# Mutating a minibinder against a PadR-family regulator

The target is an actinomycete protein containing the N-terminal domain of a PadR transcription regulator. The site is a helical surface bearing charged side chains and a patch of glycines beside a tyrosine, bordered by loops and β-strands.

Target sequence: MSASSSLREPSYYILAALLDGPMHGYAIIKHAAQASQGRVNLAVGTLYGALDRLAGEGRVSVDREEIVEGRTRRYYRLTDLGRQALIAEASRMQHAAGVVFRRLATPIVGPA

The binder is a helical miniprotein of 66 residues, which starts as: QAYNNYVRNAEDVASLIRAFRKELGRGDEEFERIAAAFERGEISPTESHNRLAAIFTALMLAKGEV

A model of the two together, with the target as the first chain:
């Protein structure tokens, strides 16, 4: 596993969608679009390809499968590795934003 | 840079093909034809991804995904 790999933006929102519990693929797409304010709009095939890659990296796993109207519906869950990757990426972004906002800091309470 | 993007894109296509087969099996002739052409190097990773993802999406929608 490469130590230099950071999460791609779509992967970040996929993992974030799973923070509150397992979800099936279509629910993940909707959550990611909402959380990213429309920047991440995953086609179904792209989502399932990303889930396969994330599962190969140990960051998600299948939580359960059920039959809905004669079809298997697969629910994915965040693993401990996935949770750690998500937290690390969020921390990196917070630090990166700080580089800018520290230099812009001191919006003093006073005249606007 | 271009080489690293090509390798990453090819890995994404491989992941998409595996995911398709998990969800929908191996019965779709057009999907399998494009996947085979990608594997033979006849279609770029980007074009393969676009075409295969579109088929995957259409078939999932046709099955009544909500």
């Amino acid at each position: 596993m490469s130590a230099s790999s950071s999460l791609r933006e779509p992967s970040y929102y996929i993992l974030a969608a799973l923070l509150d519990g397992p979800m099936h693929g279509y629910a993940i797409i909707k959550h990611a679009a909402q959380a990213s304010q429309g920047r991440v709009n995953l086609a179904v095939g792209t989502l399932y390809g990303a889930l396969d890659r994330l599962a190969g990296e140990g960051r998600v796993s299948v939580d359960r499968e059920e039959i809905v109207e004669g079809r298997t519906r697969r629910y994915y869950r965040l693993t401990d590795l996935g949770r750690q990757a998500l937290i690390a990426e969020a921390s990196r972004m917070q630090h990166a934003a700080g580089v800018v906002f520290r230099r812009l800091a001191t919006p003093i309470v006073g005249p606007a | 840079q271009a080489y690293n993007n090509y390798v990453r894109n090819a890995e994404d296509v491989a992941s998409l093909i595996r995911a398709f087969r998990k969800e929908l099996g191996r019965g779709d002739e057009e999907f399998e034809r494009i996947a085979a052409a990608f594997e033979r190097g006849e279609i770029s990773p980007t074009e393969s991804h676009n075409r295969l993802a579109a088929i995957f999406t259409a078939l999932m929608l046709a099955k009544g995904e909500v």

All structures and binding outcomes here are computed rather than measured. In the starting model, binder helix 1 supplies the salt bridges: Asp12 to target Arg8 and Arg53, Arg18 and Lys22 to target Asp52, and Glu23 to target Arg74. Binder helix 3 lays His49, Phe56, Thr57 and Met60 across target Val44, Gly45, Thr46 and Tyr48. Mutations are always in the binder, and each variant is built on the best design so far, its parent.

1. Ala19Arg appears severely detrimental to predicted binding. In the parent, this helix 1 alanine rests against target Tyr48, whereas the variant cannot be placed reliably on the target. A spot that suits a methyl group probably has no room for a long, charged side chain. The starting design remains the parent.

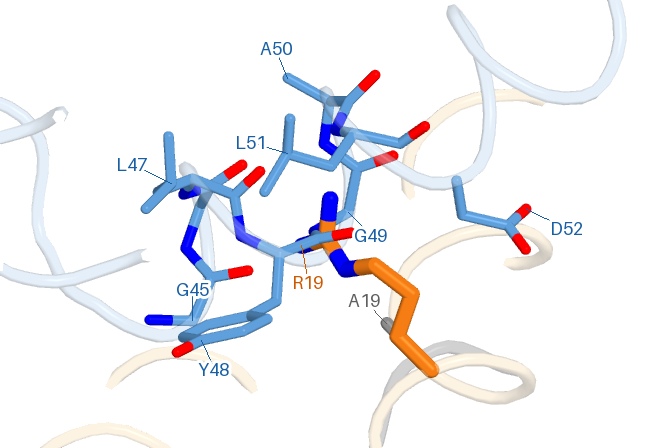
Ala19Arg overlaid on the parent's pose near target Tyr48, Gly49 and Asp52, with the old side chain gray, the new one orange and target residues blue. Here and below, any dashes link polar atoms that lie close in one sampled model; the text follows the consensus of the predictions, so the two can differ.

2. The Ile43Leu mutant is predicted to bind more avidly than the parent. Position 43 lies in a binder loop, and neither isomer keeps up any contact with the target, so the interface does not explain the gain. Moving the side chain's branch point may ease the binder's own packing. Leu43 is carried forward.

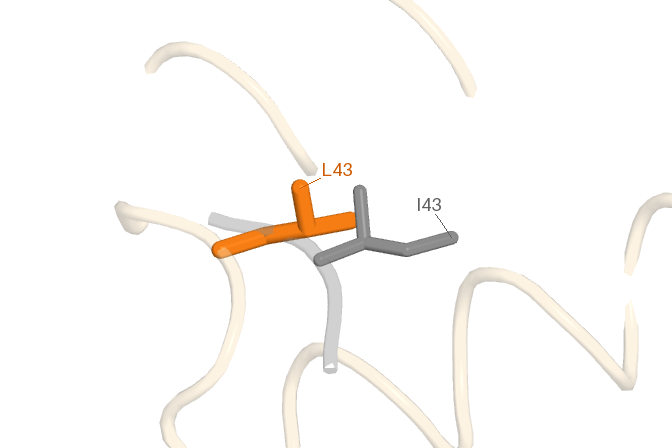
Ile43Leu, with no target residue near enough to show.

3. Against the parent, the Glu39Arg variant loses on predicted affinity. This reverses a charge on binder helix 2, where neither side chain steadily engages the target. No direct contact accounts for the loss, and the parent stands.

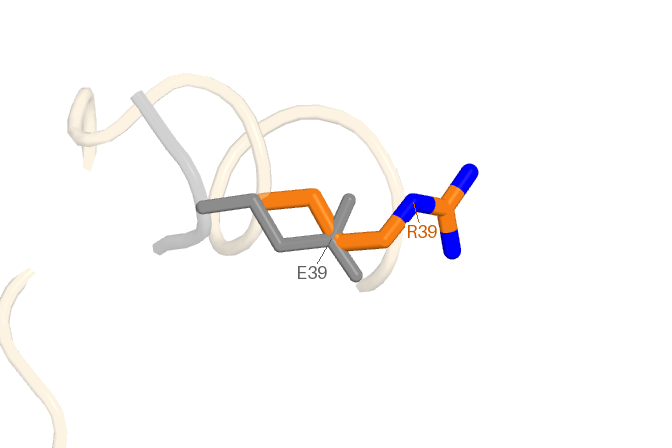
Glu39Arg, with no target residue within drawing range.

4. With Gln1Leu, Tyr6Asn and Lys63Gln, modelled binding goes down steeply. The parent's Gln1 and Tyr6, in the N-terminal loop, have no regular partner on the target, while Lys63 on helix 3 has a backbone hydrogen bond with target Arg71. The variant gives no trustworthy complex and is dropped, with no way to tell which mutation is responsible.

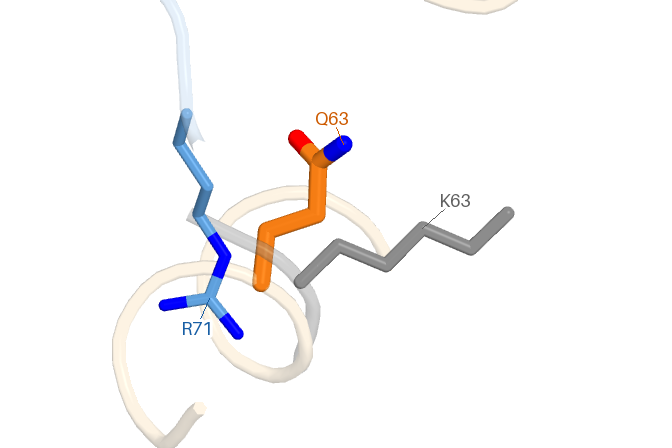
Lys63Gln superposed on the parent's pose, beside target Arg71.

5. With Ala19Gly, Thr57Ile and Val66Ala in place, the binder is expected to underperform the parent badly. Thr57 on helix 3 had hydrogen-bonded to the backbone of target Val44 and Gly45, Ala19 had leaned on target Tyr48, and the terminal Val66 had no lasting contact. Isoleucine lacks threonine's hydroxyl, and glycine gives up a methyl group and tends to loosen helices. Either could explain why the variant finds no convincing position, and it is set aside.

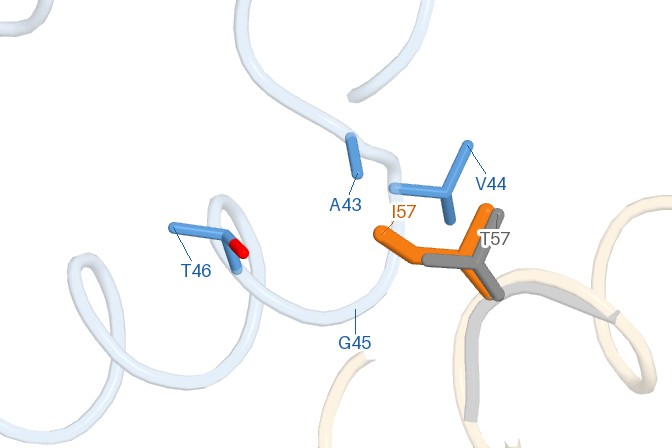
Thr57Ile on the parent's pose, with target Ala43, Val44, Gly45 and Thr46.

6. The combination of Asn4Val, Leu16Asn and Glu23Asp appears highly detrimental to computed binding. In the parent, loop residue Asn4 grazes target Pro10. On helix 1, Leu16 brushes target Gly45 and Gly49, and Glu23 lies against target Tyr48 while pairing with Arg74. The variant's placement is uncertain. A polar residue at 16 and a shorter acid at 23 are both plausible causes, and none of the mutations is kept.

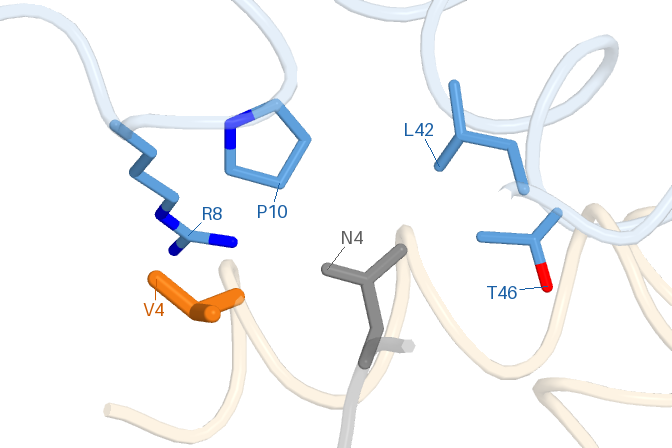
Asn4Val overlaid on the parent's pose, with target Arg8, Pro10, Leu42 and Thr46.

7. The Arg8Tyr mutant is predicted to bind far less avidly than the parent. Binder Arg8, in the loop before helix 1, sits close to the target's own Arg8, so removing its charge might seem helpful. Yet the tyrosine variant has no dependable binding mode. Relieving that repulsion is apparently not enough in this parent, which stays unchanged.

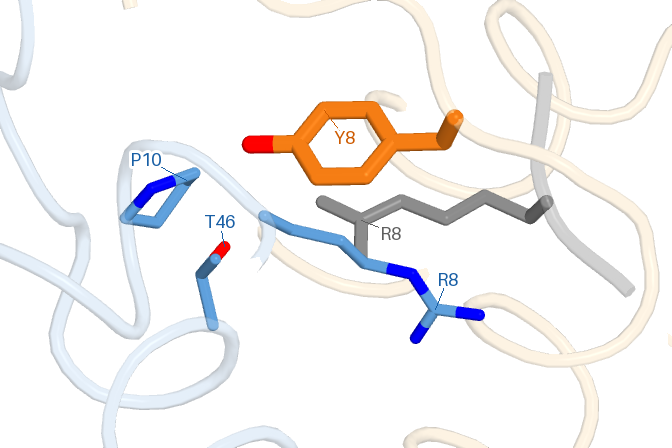
Arg8Tyr with target Arg8, Pro10 and Thr46.

8. Against the parent, the Ala10Arg variant loses heavily on predicted affinity. Ala10 on helix 1 makes no persistent contact with the target, yet with arginine there the complex is no longer well defined. The contacts offer no reason, though the added bulk and charge might disturb the start of the helix. Ala10 stays.

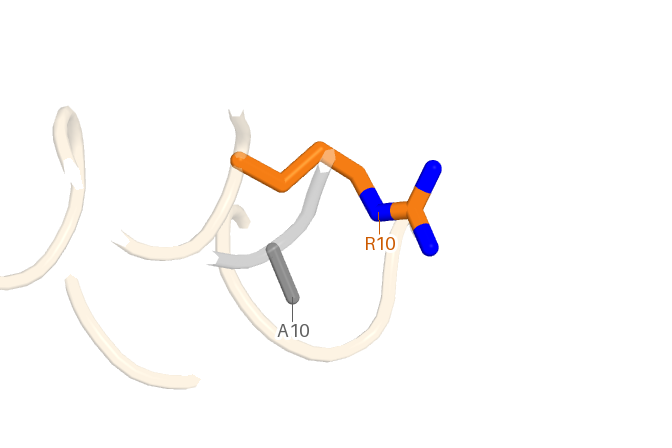
Ala10Arg on the parent's pose, with no target residue close enough to show.

9. With Arg18Ala, computed binding goes down sharply. Arg18 on helix 1 lies against target Asp52 and forms a salt bridge with it, whereas alanine hardly reaches it. The binder shifts, so that its Arg8 and Glu11 engage target Arg8 and its Ala19 meets target Asp52. These new contacts apparently cannot make up for the lost ion pair, and Arg18 is retained.

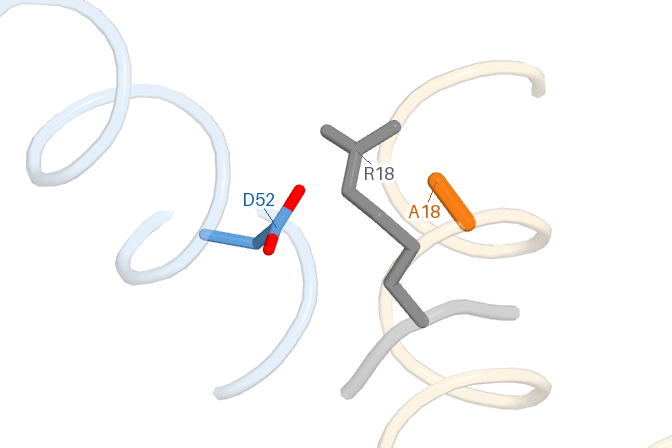
Arg18Ala beside target Asp52.

10. With Leu16Ala in place, the binder is predicted to fall far short of the parent. Leu16 only skims target Gly45 and Gly49, but trimming it leaves no reliable docking. Glycines offer no side chain to meet, so the binder may have to supply the nonpolar bulk here. Leucine may also brace the binder's own helices. It is kept.

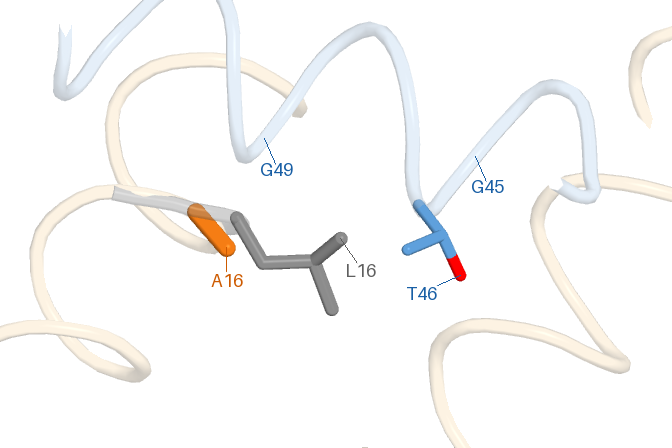
Leu16Ala superposed on the parent's pose, facing target Gly45, Thr46 and Gly49.

11. Together, Tyr3Glu, Asn4Tyr and Glu11Tyr appear very damaging to modelled binding. In the parent, Tyr3 has no settled partner, Asn4 lightly touches target Pro10, and Glu11 on helix 1 lies against target Arg53. Removing an acid beside that arginine could be costly, but the variant's position is too uncertain to check and the mutations are not separated. It is discarded.

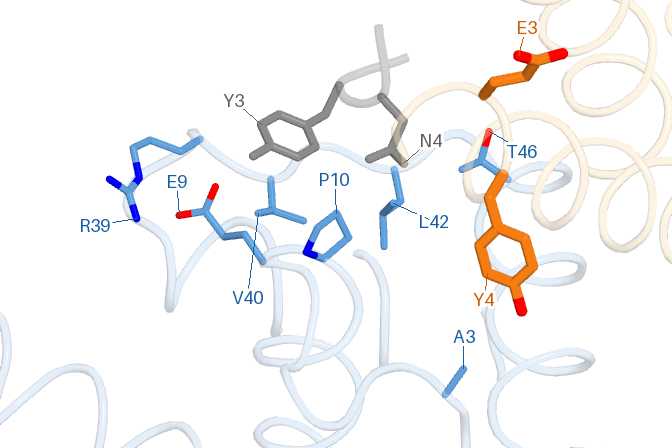
Tyr3Glu and Asn4Tyr on the parent's pose, with target residues including Glu9, Pro10, Arg39 and Leu42.

12. The Asn4Ser, Tyr6Arg and Ala19Gly mutant is expected to bind much less avidly than the parent. Of the original residues, only Ala19 makes a firm contact, with target Tyr48, and the variant gives no credible complex. Every replacement of Ala19 so far has accompanied a large loss, suggesting that alanine fits here, although glycine has come only with other mutations. The parent holds.

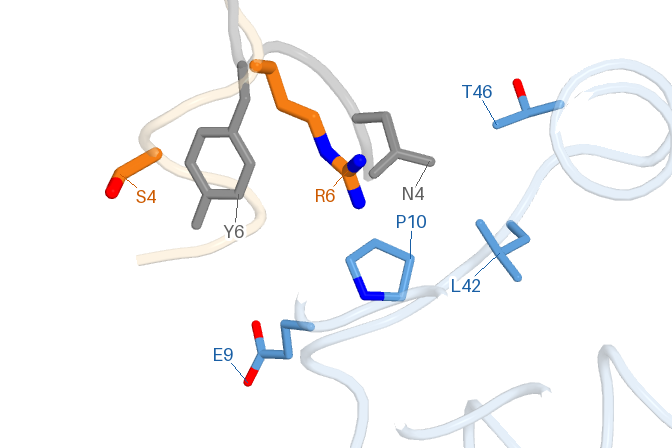
Asn4Ser and Tyr6Arg overlaid on the parent's pose, near target Glu9, Pro10, Leu42 and Thr46.

13. Against the parent, the variant with Arg8Tyr, Glu23Gln and Leu24Phe wins on predicted affinity. Binder Tyr8 sheds the charge that faced target Arg8 and settles against target Thr46. On helix 1, Gln23 gives up the packing against target Tyr48 and the salt bridge to Arg74, which it now only grazes, while position 24 has no regular contact before or after. Binder Ala2 also gains a contact with target Asn41, and binder Tyr6 a hydrogen bond to target Arg8. Arg8Tyr alone fared very poorly in variant 7, so the gain seems to need one or both companions. All three are carried forward.

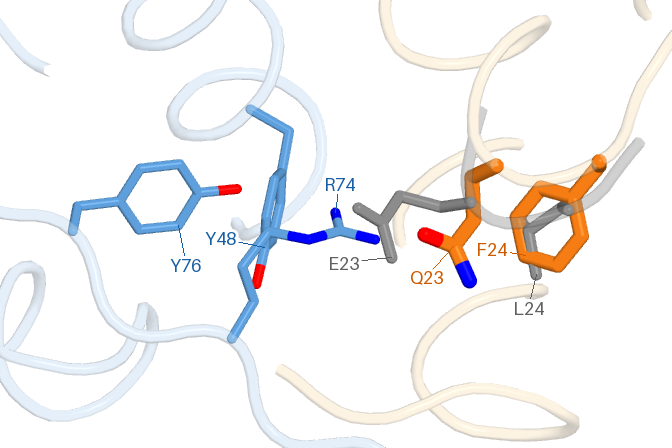
Glu23Gln and Leu24Phe with target Tyr48, Arg74 and Tyr76.

14. With Glu39Arg made on this new parent, predicted binding goes up. Position 39 still has no steady partner, but contacts change elsewhere. Binder Gly64 gains a backbone hydrogen bond with target Arg71, binder Glu65 comes against target Tyr48, and binder Ala2 leaves target Asn41. The same mutation lost ground in variant 3, so its effect is probably indirect and dependent on the surrounding sequence. This variant becomes the parent.

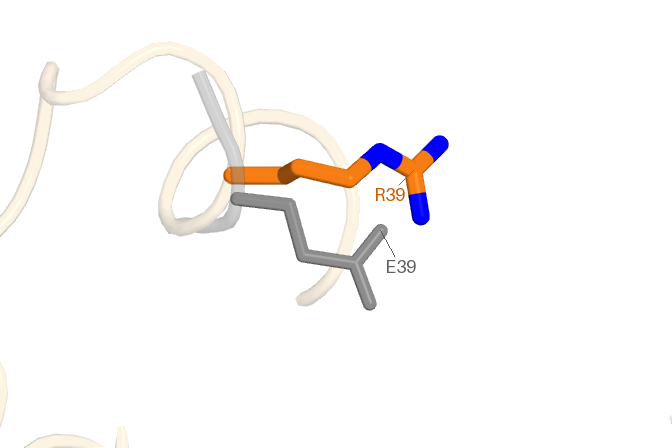
Glu39Arg, with no target residue near enough to draw.

15. With Glu65Ile in place, the binder is predicted to underperform the parent. Glu65, in the C-terminal tail, hydrogen-bonds to target Tyr48, forms a salt bridge with target Arg74, and nestles against both and Thr72. Isoleucine only rests on target Arg71. Binder Leu61 also loses target Tyr26, and binder Gly64 and Val66 lose contacts with Arg71. The carboxylate seems to pin the tail in place, and Glu65 stays.

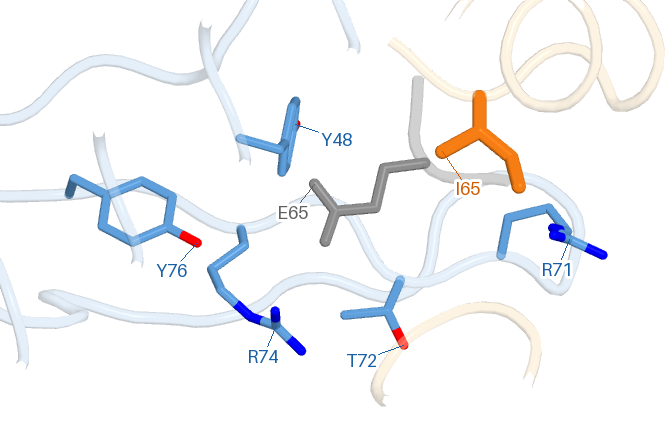
Glu65Ile among target Tyr48, Arg71, Thr72, Arg74 and Tyr76.

16. The set of Val7Ile, Ala53Arg and Glu65Gln appears strongly detrimental to predicted binding. Loop position 7 just brushes target Arg8 either way. On helix 3, Ala53 had skimmed target Gly45 and Thr46, and the arginine now presses on Gly45. Gln65 loses the salt bridge and hydrogen bond, keeping only glancing contact with target Tyr48, Arg71 and Thr72, and binder Val66 comes away from Arg71. This fits a need for negative charge at 65, though crowding at 53 may contribute. The variant is dropped.

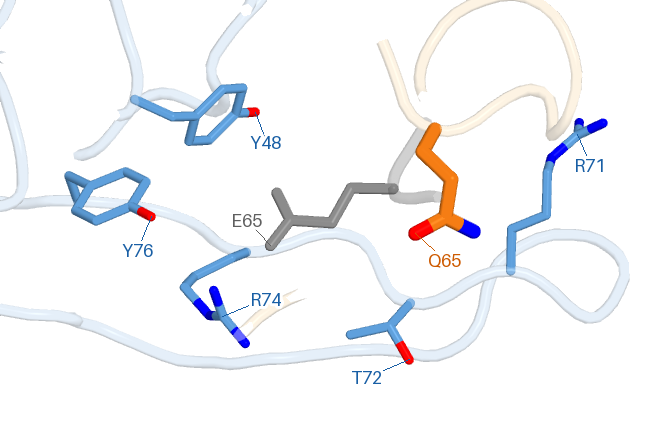
Glu65Gln with target Tyr48, Arg71, Thr72, Arg74 and Tyr76.

17. The Tyr3Ile, Tyr6Trp and Lys63Tyr mutant is expected to bind more avidly than the parent. Binder Tyr6 lay on target Pro10, and the larger tryptophan covers both Glu9 and Pro10. Position 3 still has no stable contact, and position 63 only grazes target Arg71 with either side chain. Aromatic rings stack well on proline, making Trp6 a plausible contributor, but no variant isolates it. All three mutations are carried forward.

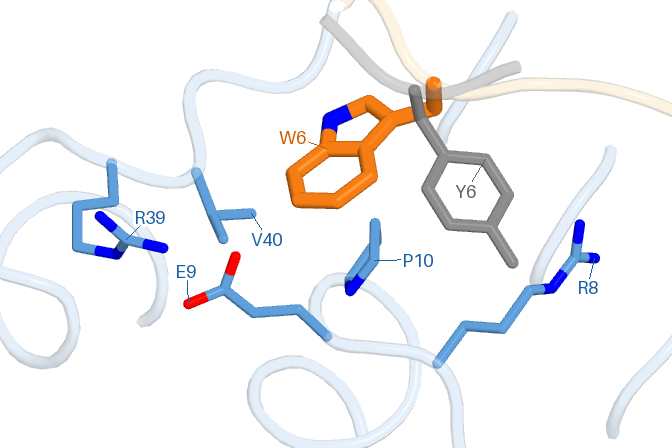
Tyr6Trp beside target Arg8, Glu9, Pro10, Arg39 and Val40.

18. Against the parent, the Ser15Ala variant roughly ties on predicted affinity. Either residue at this helix 1 position sits against target Asp52 and Arg53. The serine hydrogen-bonded to Asp52 in the starting design, but its hydroxyl seems dispensable in this parent. With no clear gain, Ser15 is retained.

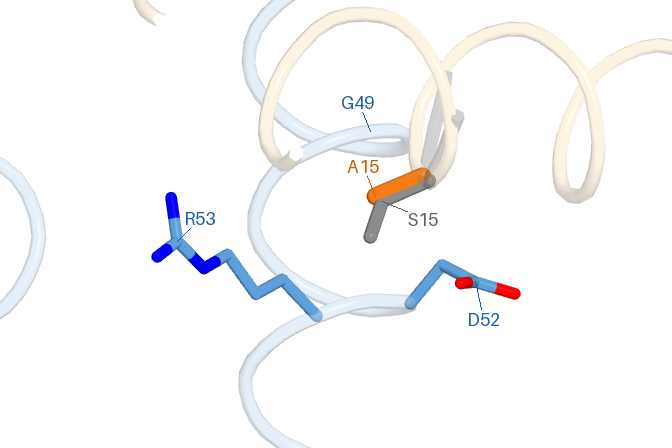
Ser15Ala with target Gly49, Asp52 and Arg53.

19. With Val66Ala, modelled binding essentially stays put. The terminal alanine keeps valine's packing against target Val68 and its main-chain hydrogen bond with Thr72, but loses the contacts with Arg71 and Arg73. Binder Glu65 also loses its packing against target Thr72 and a hydrogen bond to Tyr76. What remains is apparently enough to hold the tail, and the parent is kept.

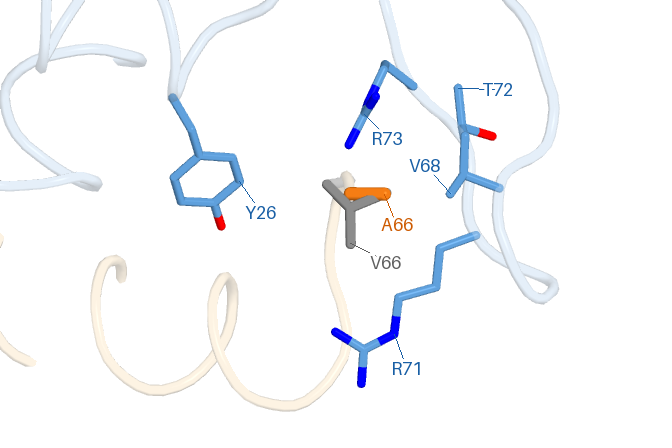
Val66Ala with target Tyr26, Val68, Arg71, Thr72 and Arg73.

The best design overall is variant 17, which has a confidently modelled interface and is predicted to bind far better than the starting design. It carries Tyr3Ile, Tyr6Trp, Arg8Tyr, Glu23Gln, Leu24Phe, Glu39Arg, Ile43Leu and Lys63Tyr.

Its sequence is: QAINNWVYNAEDVASLIRAFRKQFGRGDEEFERIAAAFRRGELSPTESHNRLAAIFTALMLAYGEV

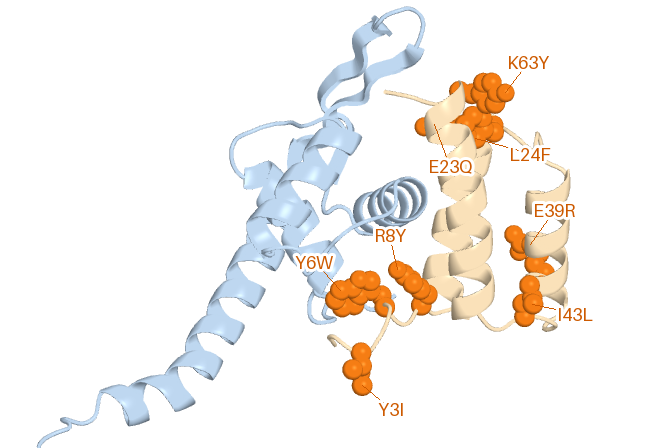
The whole final complex, with the target pale blue, the binder pale orange and the side chains that differ from the start as orange spheres.

For this target, the predictions favor a helix 1 with complementary charges. Binder Glu11 and Asp12 pair with target Arg53, Asp12 also reaches target Arg8, and binder Arg18 and Lys22 pair with target Asp52. Of these, only Arg18 is tested alone, and removing it is very costly. Between the charges, the models favor leucine at 16 and alanine at 19, and accept serine or alanine at 15. On helix 3, the nonpolar Phe56, Met60 and Leu61 cover target Val44, Gly45, Tyr48 and Tyr26, His49 meets target Thr46, and Thr57 hydrogen-bonds to the target backbone, although these roles rest mainly on modelled contacts.

At the binder's ends, the favored design has a large aromatic at 6 over target Pro10 and a glutamate at 65 against target Tyr48 and Arg74. Its tail makes backbone hydrogen bonds along the target strand, with either valine or alanine at 66. The predictions argue against arginine at 10 or 19, trimming 16 or 18, and neutralizing 65. Tyr8 and Arg39 in the binder are favored only in context, since each lowers predicted binding in one background and belongs to an improvement in another.